# Mutations in an antibody Fv modelled against an SCP-2 family protein

The target is an SCP-2 sterol transfer family protein from Myxococcota: MPYTFLSDEWFAEVDQLVAAAGDLQIPAAMKAVEVNVTVKSATGETPLFMKDGLFTRGHQPAATTTLTLSADLARKIFVDGDAAAGVQAFLTGEIQVDGDLAKLVAMQTVEPSEPQKRLTQRIAAITT

Starting Fv (chains numbered sequentially, heavy as H: and light as L:, target residues unprefixed): VH: EVQLVQSGAEVKKPGSSVKVSCKASGGSFSDHPISWVRQAPGQGLEWMGVILPVFGATNYAQKFQGRVTITADESTSTAYMELSSLRSEDTAVYYCARREVSYPALDYWGQGTLVTVSS VL: NFMLTQPHSVSESPGKTVTISCTRSSGNIGSNYVQWYQQRPGSAPTTVIYEDNKRPSGVPDRFSGSIDSSSNSASLTISGLKTEDEADYYCQSNDTDIGAMVFGGGTKLTVL

The two are predicted to dock like this:
């Protein structure tokens, strides 16, 4: 049964999928990337924190880079895995970056591990 | 203060190419998108394309696809726009403009380069 | 793909208020931020509104921007018009589906 993206139920289900996935074999270059994310929708902003390619709710004060983007775009990039949409959105100003762009550049050249790919597919399958 | 200085005016014949330069100073170059926008005499602003220098990533307006090439040289902090197969309707002022990565506006504009295409 | 349509020209007397519209042809105006640029003759454009309704430093508070979802449009409002406001004004938004910046056709403001 799919869950609405960024709902409480969605986060709860994602947490269960992450726990069940075990060792994600996170590449070293991804471990260096810790980014705050602000997701904008018609009703407001949702603060998130990205680490190891995964989201938790809230910003972390120690992370000095913040991405700001729409909910539709966040879904395309982070759930559907559409990296080309991310680059296009950044080029036109639909993603704003406050902080260190170099970390994001480094992450884009790194292939996800096979466990990460399987987890992303499972998360996408439960997301609406 | 960020400044964008463009190459000087050019007069070109139909069928030829033009390459306009845009040199940035006063800030980082490689991690900010540079757009090219033209304006025919008495007409509005027309977006041509964009480059992010650190990736060399480009995107072009469909109207110019196949005729426009945008490049950047990080070592000289210079972006270039080349337009080929020139026609008289390509007569325009060509601007480079830079966006800050923290918001969507084009805040820094070059002075413009007049390109005149005549036989 | 969408277009942004502006009136070709508007005019108003000094001290009065003018509103310039920017109507999006397809999709929702609220899906992407709207910017407004002012261009005086012989000069490059300058930003007067960004992110729908925000002013850059140095832009007077008599410039304001708004979004109207029901008419699928953005508006630039200039109150207390001054003769130096006479310029061309362009709205701009982004088409995320094709990765393009989209400008409106421009509005010539005359202050009589």
């Amino acid at each position: 049964m799919p869950y609405t993206f960024l709902s409480d139920e969605w986060f709860a289900e994602v947490d269960q999928l992450v726990a069940a996935a075990g060792d994600l074999q996170i590449p070293a270059a991804m471990k260096a990337v810790e980014v705050n994310v602000t997701v904008k929708s018609a009703t407001g902003e949702t603060p998130l924190f990205m680490k190891d390619g995964l989201f938790t709710r809230g910003h972390q004060p120690a992370a000095t880079t913040t991405l700001t983007l729409s909910a539709d775009l966040a879904r395309k990039i982070f759930v559907d895995g559409d990296a080309a949409a991310g680059v296009q959105a950044f080029l036109t100003g639909e993603i704003q970056v406050d902080g260190d762009l170099a970390k994001l550049v480094a992450m884009q050249t790194v292939e996800p591990s096979e466990p990460q790919k399987r987890l992303t597919q499972r998360i996408a399958a439960i997301t609406t | 203060e960020v400044q964008l200085v463009q190459s000087g005016a050019e007069v070109k014949k139909p069928g030829s190419s033009v390459k306009v330069s845009c040199k940035a100073s006063g800030g980082s170059f490689s991690d900010h998108p540079i757009s090219w926008v033209r304006q025919a005499p008495g007409q509005g602003l027309e977006w041509m394309g964009v480059i992010l220098p650190v990736f060399g990533a480009t995107n072009y307006a469909q109207k110019f696809q196949g005729r426009v090439t945008i490049t950047a040289d990080e070592s000289t902090s210079t972006a270039y726009m080349e337009l080929s197969s020139l026609r008289s309707e390509d007569t325009a002022v060509y601007y480079c403009a830079r966006r800050e990565v923290s918001y969507p506006a084009l805040d820094y504009w070059g002075q413009g380069t007049l390109v005149t295409v005549s036989s | 793909n969408f277009m942004l349509t502006q009136p070709h020209s508007v005019s108003e007397s000094p001290g009065k208020t003018v509103t310039i519209s920017c109507t999006r042809s397809s999709g929702n105006i609220g899906s992407n931020y709207v910017q407004w640029y002012q261009q005086r003759p012989g000069s490059a454009p300058t930003t007067v509104i960004y992110e729908d309704n925000k002013r850059p430093s140095g832009v007077p508070d008599r410039f304001s921007g708004s979004i109207d979802s029901s008419s699928n449009s953005a508006s630039l409002t200039i109150s207390g018009l001054k003769t130096e406001d006479e310029a061309d004004y362009y709205c701009q938004s982004n088409d995320t589906d094709i990765g393009a910046m989209v400008f409106g056709g421009g509005t010539k403001l005359t202050v009589l």

Every structure and binding outcome here is computed, and none is measured.

Step 1. H:D31->S/L:T96->A vs. the starting design, the first incumbent: predicted weaker. In the incumbent, H:D31 in CDR-H1 rests against target L101, and L:T96 in CDR-L3 against E94. Both replacements are smaller and may reach these partners less well, but the variant cannot be placed reliably enough to tell. The incumbent stays.

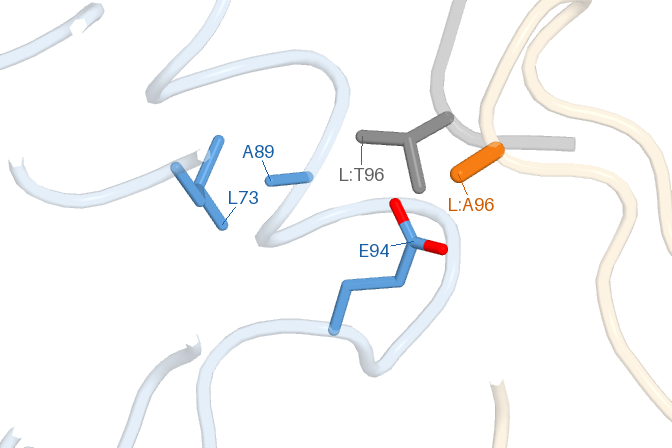
L:T96->A beside target L73, A89 and E94, with the old side chain gray, the new one orange and target residues blue. Dashes in these pictures mark polar contacts in a single prediction; a bond that most other predictions lack is treated as absent in the text.

Step 2. Versus the incumbent, H:L52->M/H:R99->F is predicted to bind far worse and is discarded. H:L52 in CDR-H2 contacts F90, while H:R99 in CDR-H3 hydrogen-bonds to the F90 backbone and lies against T92 and G93. The variant has no dependable binding geometry. Methionine remains hydrophobic, whereas phenylalanine cannot donate arginine's hydrogen bond, making the CDR-H3 mutation the likelier cause.

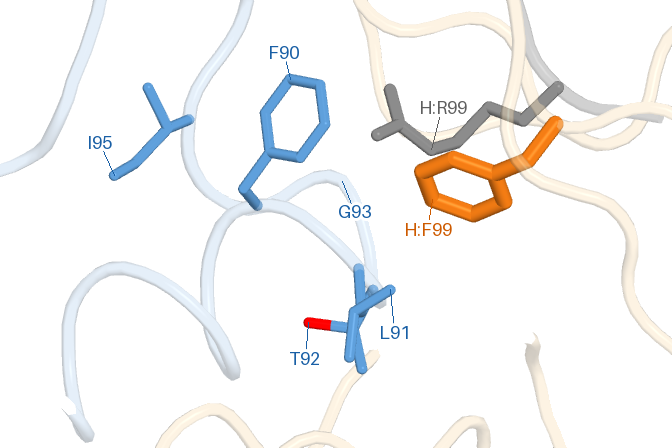
H:R99->F, superimposed on the incumbent's pose, with target F90, L91, T92, G93 and I95.

Step 3. H:P33->K/L:M101->N against the target: strongly unfavorable in the prediction. H:P33 in CDR-H1 only grazes F90 and L91, as L:M101 in CDR-L3 does T92. Losing such faint contacts hardly explains the drop. A long, charged lysine may fit poorly beside the hydrophobic pair, although the variant's position is too uncertain to show this. Neither mutation is kept.

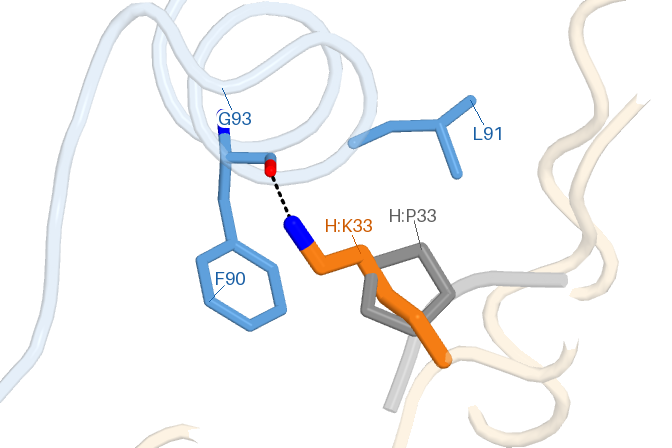
H:P33->K with target F90, L91 and G93.

Step 4. H:D31->M/H:R99->T vs. the incumbent: predicted much weaker, and rejected. The mutations replace the residue resting on L101 and the arginine bonded to the F90 backbone, and no well-defined complex results. Threonine is probably too short to reach that backbone. Together with step 2, this suggests that H:R99 matters, though neither step changes it alone.

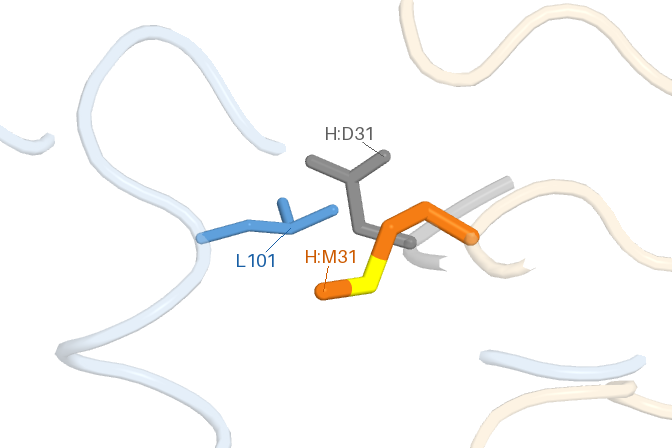
H:D31->M with target L101.

Step 5. Versus the incumbent, H:V50->W/L:E51->Y is expected to bind far worse. H:V50 in CDR-H2 makes a hydrophobic contact with L91, and L:E51 in CDR-L2 is just within reach of K40. Tryptophan may overfill the space beside L91, while tyrosine removes a negative charge near the lysine. With no trustworthy placement of the variant, both explanations remain open. The incumbent is unchanged.

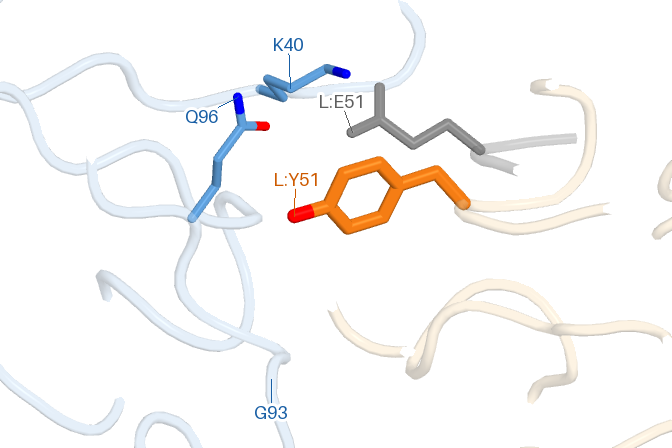
L:E51->Y with target K40, G93 and Q96.

Step 6. L:N32->S/L:N94->D against the target: computed to be strongly unfavorable, and dropped. L:N32 in CDR-L1 and L:N94 in CDR-L3 both hydrogen-bond to E94, and L:N94 also bonds to the T92 backbone. The new contacts cannot be established. Serine may fall short of E94, and aspartate, which trades an amide donor for a negative charge, would plausibly repel it.

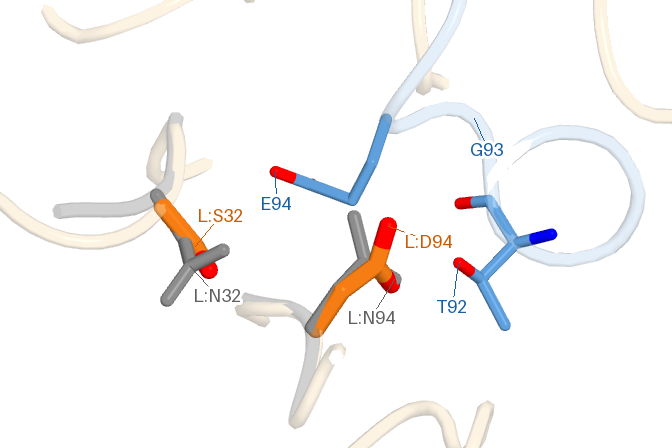
L:N32->S/L:N94->D, superimposed on the incumbent's pose, with target T92, G93 and E94.

Step 7. H:Y103->N/L:G99->F vs. the incumbent: predicted much stronger. In CDR-L3, L:G99 scarcely reaches Q88 and T92, whereas phenylalanine lies across the helical residues A85, Q88 and A89. The small alanines plausibly leave room for a ring. H:103 in CDR-H3 only brushes Q96 before and after. Elsewhere, H:S102 gains a backbone-to-backbone hydrogen bond with V97, H:P104 meets Q96, and H:P33 meets L91. The ring is the most visible addition, but the asparagine may help CDR-H3 settle, so credit cannot be assigned. Both mutations enter the new incumbent.

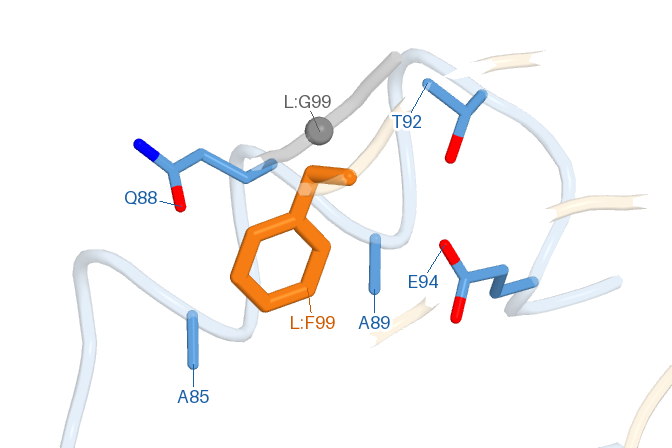
L:G99->F with target A85, Q88, A89, T92 and E94.

Step 8. Versus the incumbent, H:R99->Q/L:F99->I is modelled as binding far worse and is not adopted. It replaces both the arginine engaging F90 and G93 and the ring covering A85, Q88 and A89, leaving the binding mode unresolved. Glutamine can donate hydrogen bonds but lacks arginine's length and charge, which may be needed here. Isoleucine may add to the loss.

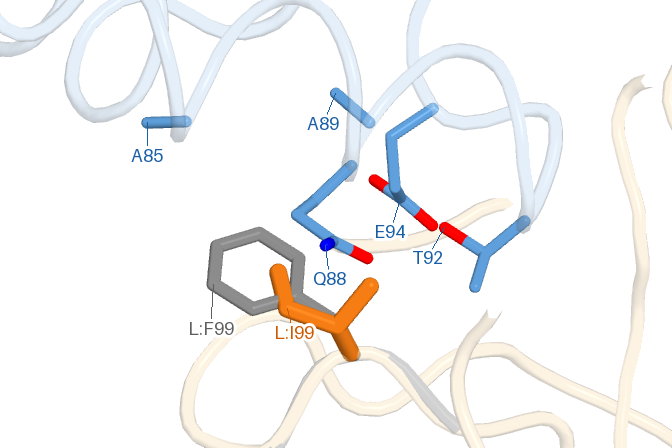
L:F99->I with target A85, Q88, A89, T92 and E94.

Step 9. H:P104->L/L:F99->I against the target: predicted unfavorable, so the incumbent stands. In CDR-H3, leucine gives up proline's Q96 contact and only skims T92 and G93. Isoleucine touches Q88 and T92 but leaves both alanines. The Fv shifts, bringing H:P33 onto F90 and H:V54 onto V105, while H:R99 loses its packing with G93, and L:Y33 with K40 and Q96. Proline's rigidity may help shape the loop. Because L:I99 permits a defined complex here, the larger loss in step 8 probably involves H:R99.

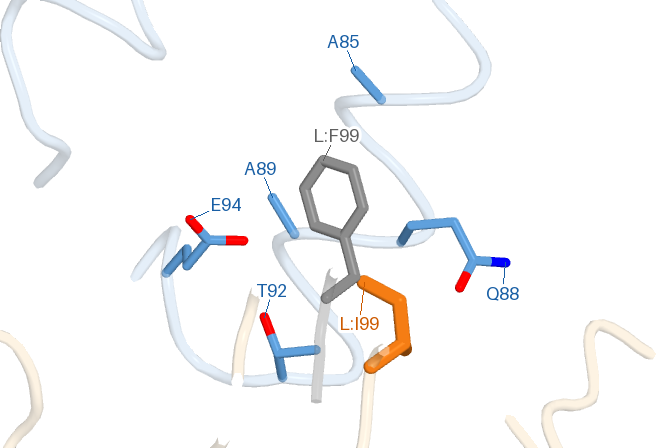
L:F99->I near target A85, Q88, A89, T92 and E94.

Step 10. H:F55->L/H:S102->K vs. the incumbent: computed to be stronger. Leucine preserves the CDR-H2 contact with V105. Lysine keeps the CDR-H3 backbone bond to V97 and adds packing and a salt bridge with D98, a plausible source of the gain, though not tested alone. H:P33 also gains F90, H:V54 gains V105, and H:R99 bonds to the I95 backbone. The light chain loses the L:D52 salt bridge to K40 and the packing of L:Y33 with Q96 and L:T96 with E94. This variant becomes the incumbent.

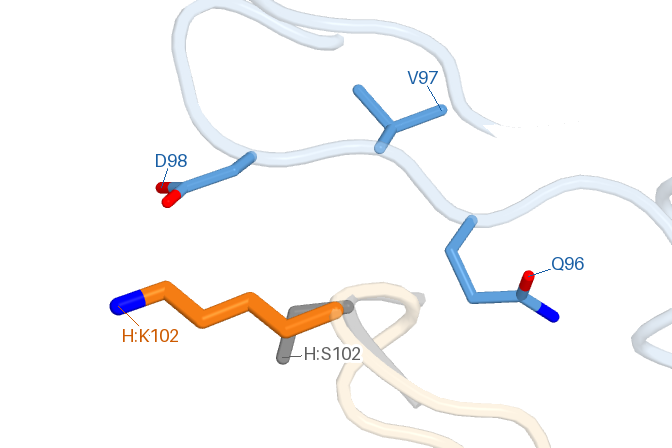
H:S102->K with target Q96, V97 and D98.

Step 11. Versus the incumbent, H:V54->I/H:A57->F is predicted to bind about equally well and is not retained. In CDR-H2, phenylalanine settles on V87 and L91, which alanine hardly reaches, but isoleucine does not maintain the V105 contact. L:Y33 regains Q96, while H:D31 leaves L101 and the hydrogen bonds from H:R99 to I95 and L:N94 to E94 disappear. These losses may offset the added hydrophobic burial.

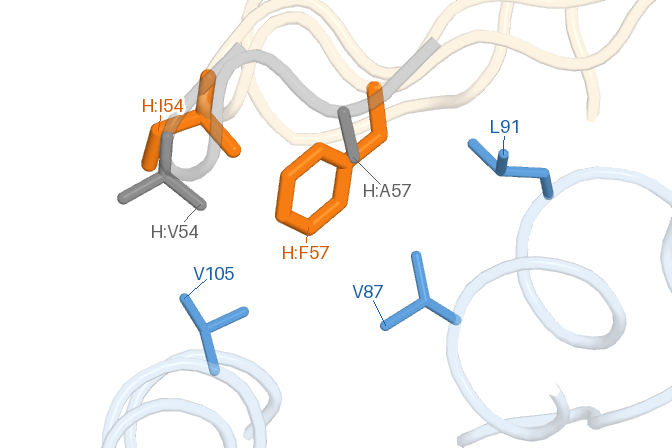
H:V54->I/H:A57->F with target V87, L91 and V105.

Step 12. H:L55->R/L:Y33->R against the target: strongly unfavorable in the model, and discarded. H:R55 exchanges hydrophobic contact with V105 for a hydrogen bond to Q108. In CDR-L1, tyrosine lies against K40 and hydrogen-bonds to it, whereas arginine finds no stable partner, perhaps because like charges repel. The bond from H:R99 to I95 also goes. The new polar contact apparently does not compensate.

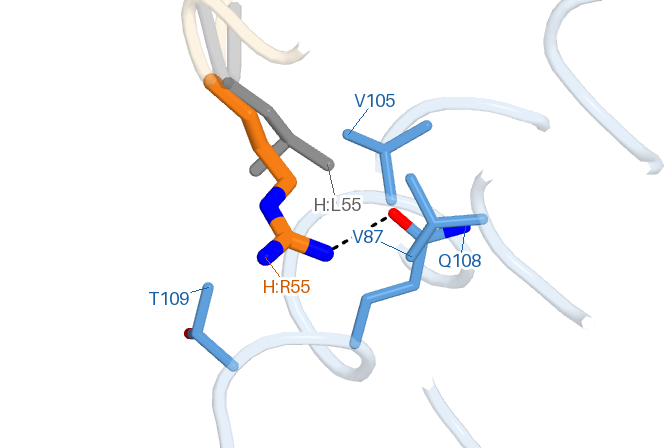
H:L55->R with target V87, V105, Q108 and T109.

Step 13. H:D31->T/L:F99->E vs. the incumbent: predicted roughly equivalent, so the incumbent remains. Threonine keeps the L101 contact, which seems not to require a charge. Glutamate retains Q88 but loses A85 and A89, while H:R99 gains a hydrogen bond to Q96 and L:T96 again rests on E94. The ring at L:99 thus appears replaceable in this setting, possibly because other contacts compensate.

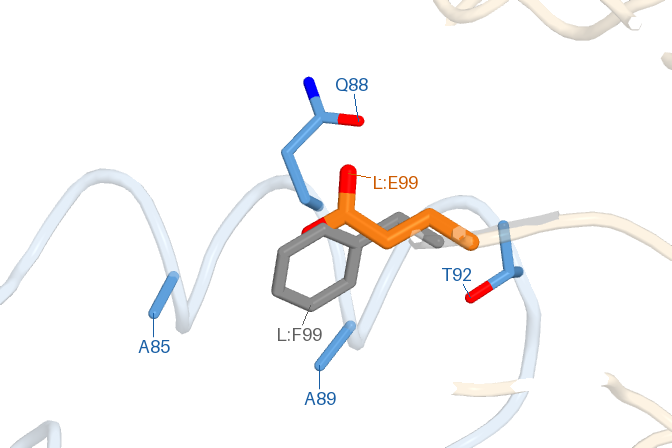
L:F99->E with target A85, Q88, A89 and T92.

Step 14. Versus the incumbent, H:V101->G/H:K102->R is expected to bind about as well and is not carried forward. Glycine loses valine's contacts with F90 and L101, and arginine stays against D98 without the salt bridge. H:R99 gains packing with F90 but loses its I95 bond, and the H:T58 backbone releases Q88. Both mutated CDR-H3 residues keep their backbone bonds to V97, suggesting that this pairing matters more than their side chains.

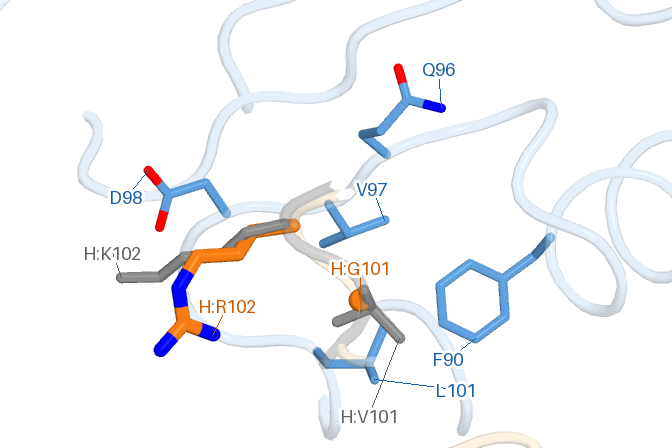
H:V101->G/H:K102->R with target F90, Q96, V97, D98 and L101.

Step 15. L:N94->D/L:F99->I against the target: predicted strongly unfavorable, and rejected. CDR-L3 gives up the amide bonded to T92 and E94 along with the ring on the helix, and no reliable complex emerges. Aspartate accompanies the same result in step 6, whereas isoleucine allows a defined complex in step 9. Lost hydrogen bonding and repulsion from E94 are therefore the likelier explanation.

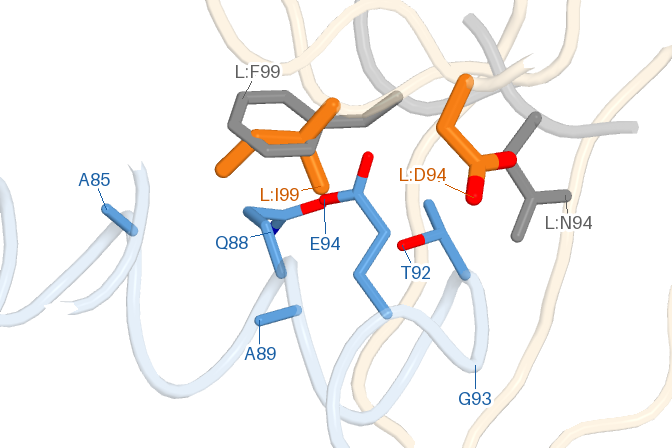
L:N94->D/L:F99->I with target A85, Q88, A89, T92, G93 and E94.

The best design is the incumbent from step 10, carrying H:F55->L/H:S102->K/H:Y103->N/L:G99->F. It is predicted to bind far better than the start, with moderate confidence in its modelled interface.

Final Fv: VH: EVQLVQSGAEVKKPGSSVKVSCKASGGSFSDHPISWVRQAPGQGLEWMGVILPVLGATNYAQKFQGRVTITADESTSTAYMELSSLRSEDTAVYYCARREVKNPALDYWGQGTLVTVSS VL: NFMLTQPHSVSESPGKTVTISCTRSSGNIGSNYVQWYQQRPGSAPTTVIYEDNKRPSGVPDRFSGSIDSSSNSASLTISGLKTEDEADYYCQSNDTDIFAMVFGGGTKLTVL

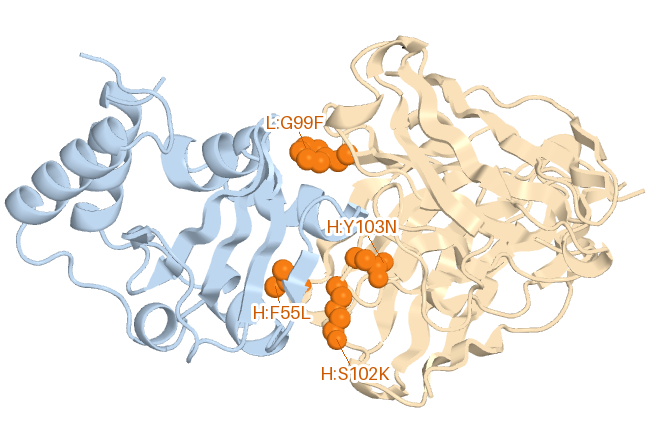
The final complex, with the target pale blue, the Fv pale orange and side chains that differ from the start as orange spheres.

The predictions favor a binder that hydrogen-bonds along the target's F90 to V97 segment and covers the neighboring helices with nonpolar side chains. Since all mutations come in pairs, preferences at single positions are inferences. The best supported are arginine at H:99, reaching the F90 and I95 backbone, and asparagine at L:94, engaging T92 and E94. L:N32 and L:T96 also bond to E94, L:Y33 to K40, and H:T58 and H:N59 to Q88. H:101 and H:102 pair with V97 through their backbones and tolerate some side-chain change, with a positive residue at H:102 suiting D98.

On the helices, the models favor modest hydrophobic residues at H:33, H:50 and H:52 against F90 and L91, and at H:54 and H:55 against V105. Aspartate or threonine at H:31 serves beside L101. Phenylalanine at L:99 covers A85, Q88 and A89, although a variant with glutamate fares similarly, while every variant with isoleucine there is predicted weaker. The predictions argue against replacing H:R99 or H:P104, placing an acid beside E94 or a base beside K40, putting charge against F90, L91 or V105, and crowding H:50 with a large ring.